Designing a minibinder against Xenopus laevis caspase-3

This site on Xenopus laevis caspase-3 poses two chemical problems at once. Its strands offer backbone groups that need hydrogen-bond partners, while the neighboring helices and loops present hydrophobic side chains interspersed with charges. A binder has to cover the greasy surface without stranding polar groups away from water.

Target sequence: SCSEPREEIQRIPVEADFLYAYSTVPGYCSWRDKMDGSWFIQSLCKMIKLYGSHLELIQILTCVNHMVALDFETFHAKKQIPCVVSMLTKSFYFFK

Starting 64-residue binder: SKERERKLYEAAKSRLEKENKRIKEEGEEDEDVSPIPQQVFIVRRKPGGAFIFKDSDGDEVEVQ

The predicted pose of the binder on its target:
């Protein structure tokens, strides 16, 4: 044979297989309840506990977006929307 | 399968406890709601199926 075969034809970018779950969009602060803590973290914990047995990670993070955006507000009507940036190449399931 | 759920849940809960401690250490605040910097969890899929969960403070948990 005149050349080595390419043993690994599956090349992916160095940025692949990461996911970033941001508590808010760039340039905006996040909010924290004195009693219950960070809106984002408490929502994340709750959604993992409730849906971790049957939803994919991004579906769970979408539920977090919904909860933070709809169920929380400061006295001065400030709101928060989390942001998911996914470069995962496969679905993530907790139950597998 | 419950192991992955437990690990991520515990990582998120640990982050909440850490933020509560840091806020107390930075000062006394009686307001019911206060601003904090943007938070991030990073999930990385490694070859071989392991996952890494990393927060914005650099704390890292690997799940096999």
């Amino acid at each position: 044979s005149c050349s080595e075969p390419r043993e690994e034809i599956q090349r992916i970018p160095v940025e692949a297989d990461f996911l970033y779950a941001y508590s808010t969009v760039p340039g905006y602060c996040s909010w924290r309840d004195k009693m219950d803590g960070s809106w984002f973290i408490q929502s994340l914990c709750k959604m993992i506990k409730l849906y971790g047995s049957h939803l994919e990670l991004i579906q769970i993070l979408t539920c977090v977006n919904h909860m933070v955006a709809l169920d929380f507000e400061t006295f001065h009507a400030k709101k928060q929307i989390p942001c998911v940036v996914s470069m995962l190449t496969k679905s993530f399931y907790f139950f597998k | 399968s419950k192991e992955r759920e437990r690990k991520l849940y515990e990582a998120a809960k640990s982050r909440l406890e850490k933020e509560n401690k840091r806020i107390k250490e930075e000062g006394e605040e009686d307001e019911d709601v206060s601003p904090i910097p943007q938070q991030v969890f990073i999930v990385r899929r490694k070859p071989g199926g392991a996952f890494i969960f990393k927060d914005s403070d650099g704390d890292e948990v690997e799940v096999q």

The starting binder lays a helix across target I41, C45, I48 and F94. Its first strand pairs with target S30 and R32, and its second with target D17, L19 and A21. All structures here are predictions, and the binding outcomes are computed from them, not measured. Each variant is made from the best design so far, called the reference. Target residues are labeled as such, and all others belong to the binder.

The first variant, D30W, replaces a loop aspartate that only grazes target K34. Predicted binding is essentially unchanged. The tryptophan finds no steady partner, so its large ring probably has nothing to bury against.

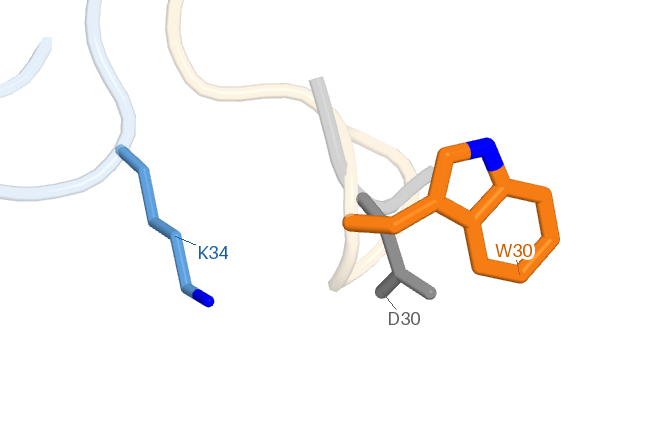
D30W beside target K34, with the old side chain gray, the new one orange and the target blue. These views use one predicted model apiece and draw its polar contacts as dashes; the description keeps to bonds found in a majority of the models.

Next come Q38R, F41Q and V43I together. Loop residue Q38 rests on target Y22 and T24, while in the second strand F41 meets target F40, I41 and L44, and V43 meets target L57. The variant is level with the reference in predicted binding and is set aside. R38 extends to target V25 and P26, and I43 keeps the valine's contacts. Q41 retains its backbone pairing but loses the ring's packing. Either that loss costs little or the other substitutions offset it.

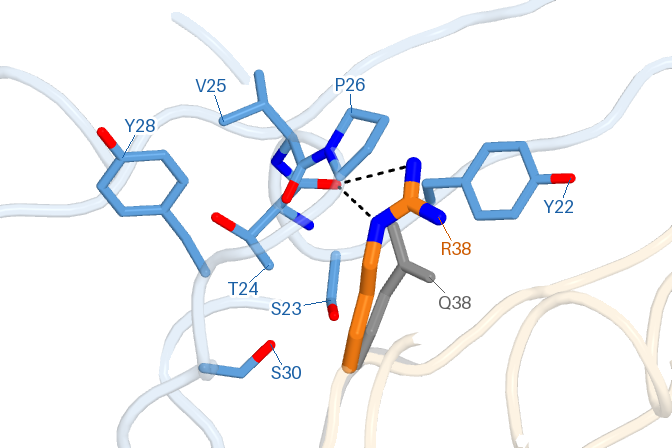
Q38R with target Y22, T24, V25 and P26.

Another variant combines Q38R and V43I with R4K and E5I, near the start of the helix. R4 only brushes the target's C-terminal tail, and E5 lies against target G52 and F94. Predicted binding is stronger, and all four substitutions enter the reference. K4 contacts target F94 and hydrogen-bonds to the backbone of target K96, I5 adds target S53, and R38 again reaches target V25 and P26. Isoleucine plausibly suits the surface around target F94 better than a carboxylate does, but no single substitution can be credited.

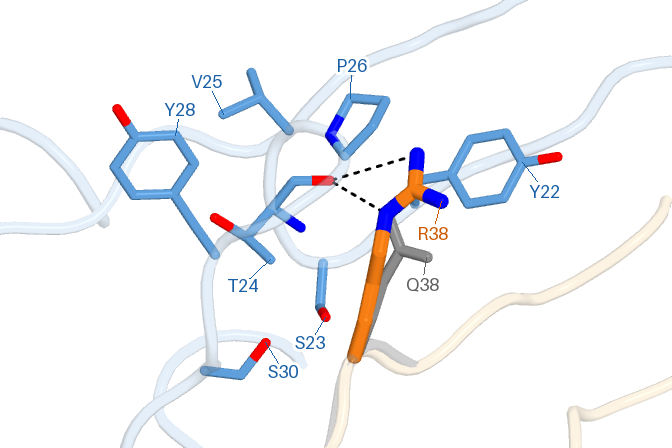
Q38R and the target segment from Y22 to P26.

A12L changes a helix alanine that faces target I41, L44, C45 and I48 but hardly reaches them. This gives stronger predicted binding and is carried forward. The leucine now sits against target L44, probably filling hydrophobic space that a methyl group leaves empty.

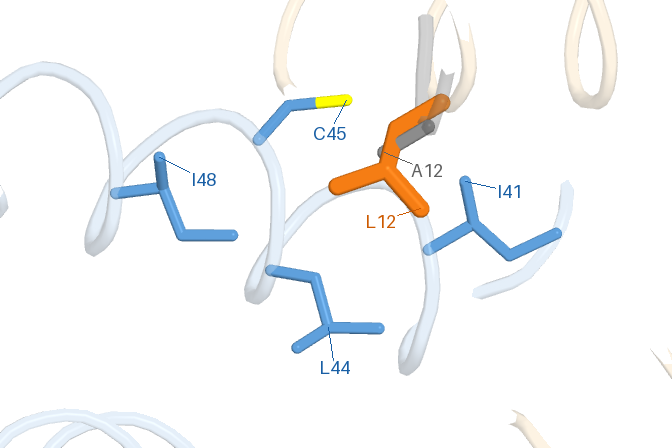
A12L among target I41, L44, C45 and I48.

Y9F, E31W, I36Q and R38F are then made together. Y9 lies on target C45 and K49, E31 skims target K34, strand residue I36 covers target S30, W31, R32 and S38, and R38 spans target Y22 and T24 to P26. Predicted binding is far weaker. The binder cannot be placed reliably, so there are no new contacts to interpret. Losing the hydrophobic I36 is one possible cause among several.

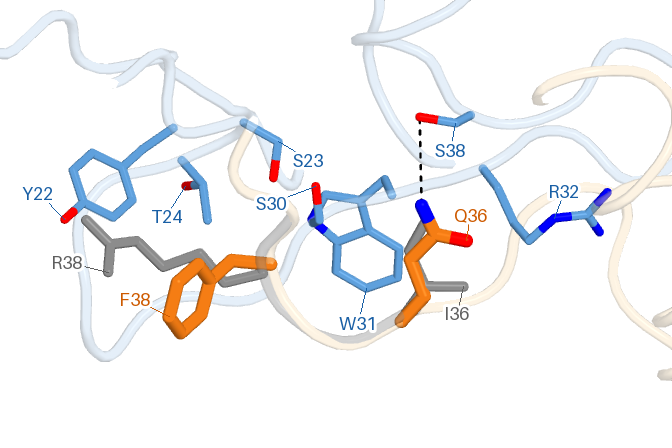
I36Q and R38F with target Y22, T24, S30, W31 and R32.

The next variant carries S34Y, I36Y and Q39L. S34 and I36 pair through their backbones with target R32 and S30, while Q39 touches target S23 and I41 and hydrogen-bonds to target S38. The result is weaker predicted binding. Y34 gains contact with target R32, but Y36 keeps only that arginine from the isoleucine's packing partners, and L39 cannot make the side-chain bond to target S38. Either loss could be responsible.

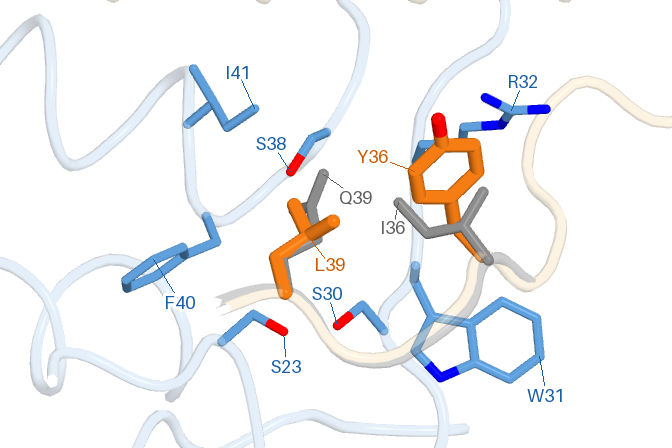
Q39L and I36Y with target S23, S30, W31, R32, S38 and I41.

S34Y alone replaces the serine whose only contact is that backbone pairing. Predicted binding holds steady, and the reference keeps serine. The tyrosine hydrogen-bonds to target R32 and lies against target R32 and K34 without evident benefit. This points toward I36Y, Q39L or both as the source of the preceding loss.

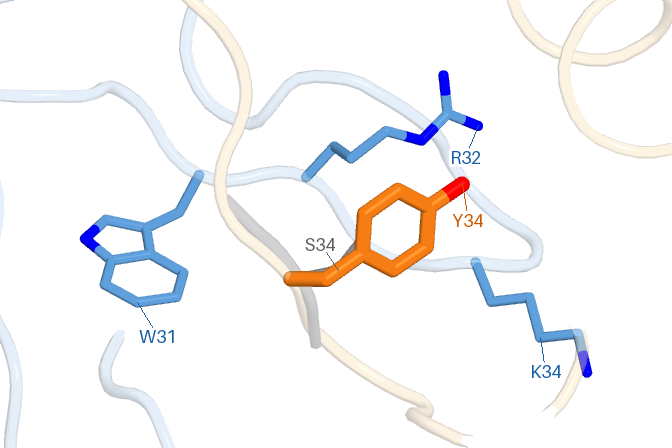
S34Y with target W31, R32 and K34.

P37K replaces a loop proline in marginal contact with target S30. There is no appreciable change in predicted binding, so proline stays. The lysine is just as peripheral, suggesting that neither side chain contributes much directly.

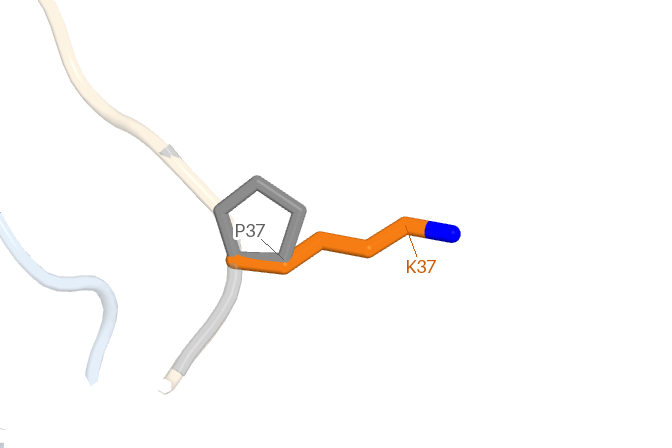
P37K, with no target residue near enough to draw.

R38Q restores the original glutamine where arginine reaches across to target V25 and P26. The two are comparable in predicted binding, and R38 is retained. Glutamine gives up those contacts but still lies on target Y22 and T24 and bonds to the latter's backbone. The arginine's extra reach therefore seems dispensable.

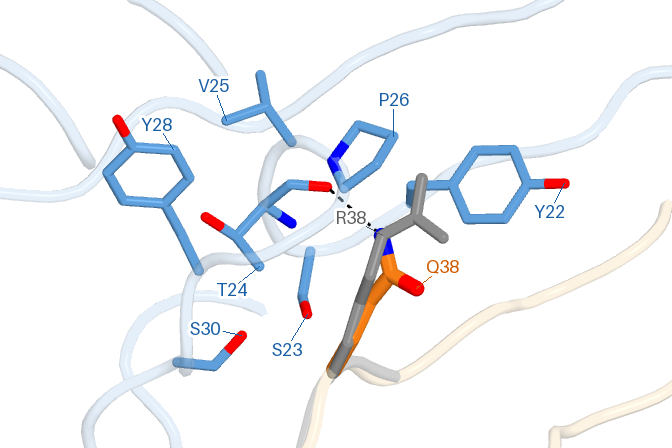
R38Q with target Y22, T24, V25 and P26.

R38M puts a nonpolar chain at the same position, where arginine hydrogen-bonds to the backbone of target T24. Predicted binding again stays about the same, as does the reference. Methionine loses the bond but contacts target Y22, T24 and P26, so packing by a flexible chain may be enough here.

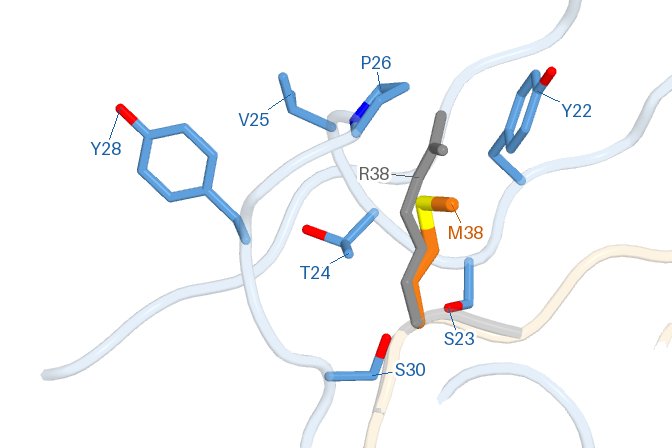
R38M with target Y22, T24, V25 and P26.

E19S, V33P and V40K span the helix and two strands. E19 sits loosely by target R32, S38 and I41, V33 contacts target W31, W39 and T74, and V40 rests on target Y20 and Y22. Binding is predicted to be weaker. S19 makes a backbone hydrogen bond to target R32, P33 loses target W31, and K40 still meets both tyrosines. Proline may distort the strand, and lysine may bring an unwelcome charge to an aromatic surface, but their effects are not separated.

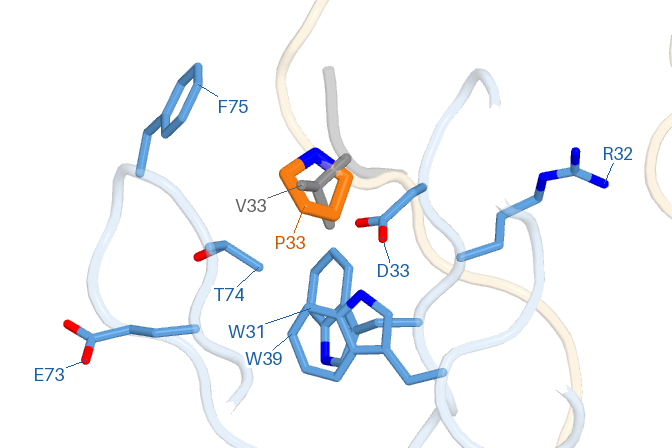
V33P with target W31, W39 and T74.

L16R, N20D, D32K and F51Y follow. L16 lies on target G37, S38 and I41, N20 hydrogen-bonds to target R32, D32 pairs with the backbone of target K34, and F51 contacts target F92 and F94. Here predicted binding is much weaker. R16 bonds to the backbone of target D36 and shifts its packing to target I41 and Q42, while D20 forms a salt bridge with target R32. K32 keeps its pairing, but Y51 loses target F94. I5, L8 and K13 each lose a contact too, so the new polar interactions may come at the price of a less well seated helix.

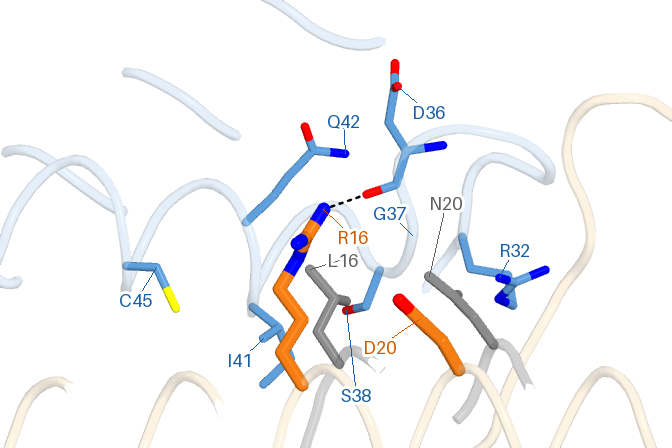
L16R and N20D with target R32, D36, I41 and Q42.

S34Y returns alongside P37N and I43W. S34 pairs with target R32, P37 is near target S30, and I43 pairs with target L19 while touching target L57 and F92. Far weaker predicted binding results. Y34 behaves as before and N37 remains peripheral, while W43 contacts target L19, L57 and F94 but no longer target F92. Since S34Y and a different substitution of P37 are tolerated alone, the tryptophan's bulk is the likeliest culprit, although the contacts do not explain so large a loss.

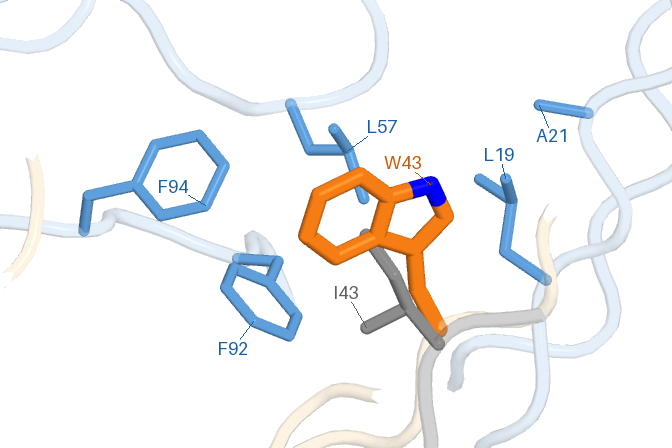
I43W with target L19, A21, L57, F92 and F94.

L16Q, K18R and E29D alter the leucine over target G37, S38 and I41, a helix lysine with no steady target contact, and a loop glutamate whose backbone bonds to target K34. Predicted binding is stronger, and this becomes the reference. Q16 preserves the leucine's packing and adds hydrogen bonds to the backbone of target D36 and S38. R18 has no steady partner, and D29 rests against target K34. Glutamine may fit this turn better than the longer, charged arginine, though neither is tested alone.

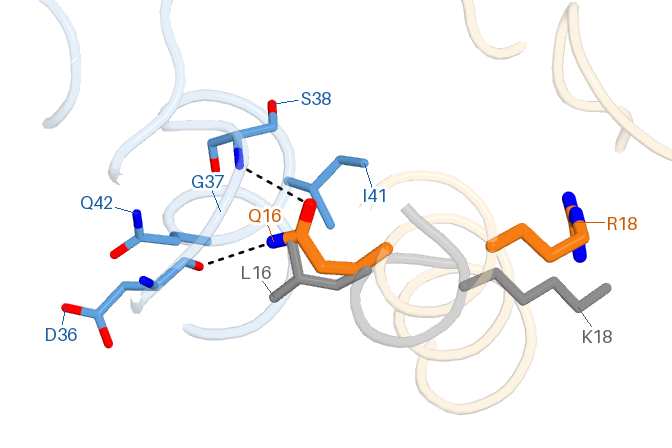
L16Q and K18R with target D36, G37, S38 and I41.

That variant is the best overall, with far stronger predicted binding than the start and a confidently modeled interface. It carries R4K, E5I, A12L, L16Q, K18R, E29D, Q38R and V43I.

Final sequence: SKEKIRKLYEALKSRQERENKRIKEEGEDDEDVSPIPRQVFIIRRKPGGAFIFKDSDGDEVEVQ

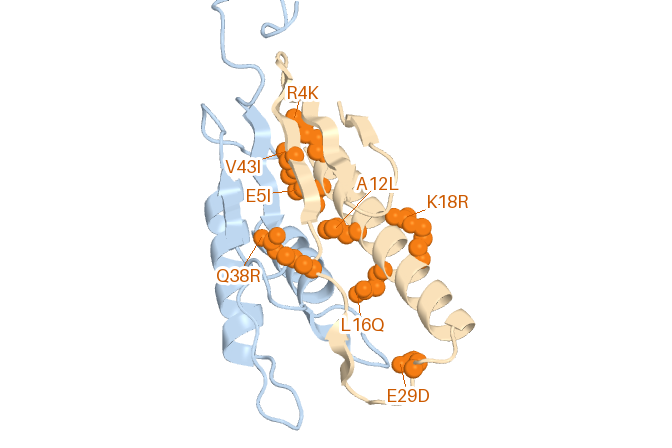
The final complex, with the target pale blue, the binder pale orange and side chains that differ from the start as orange spheres.

The predictions favor a binder that keeps its strand pairing and covers the target's hydrophobic surface with I5, L8, Y9 and L12. Leucine at position 12 is the one gain shown in isolation. At position 16 they appear to favor a neutral polar chain that both packs and bonds to the target backbone. Along the strands, the best model keeps branched hydrophobic residues at 33, 36, 40 and 43, with Q39 bonded to target S38 and phenylalanines at 41 and 51, though F41 may be replaceable. Position 38 accepts arginine, glutamine or methionine, and the single substitutions at 30, 34 and 37 gain nothing. On the evidence of combined substitutions, the main things to avoid are proline at 33, glutamine or tyrosine at 36, leucine at 39, charge at 16 or 40, and tryptophan at 43.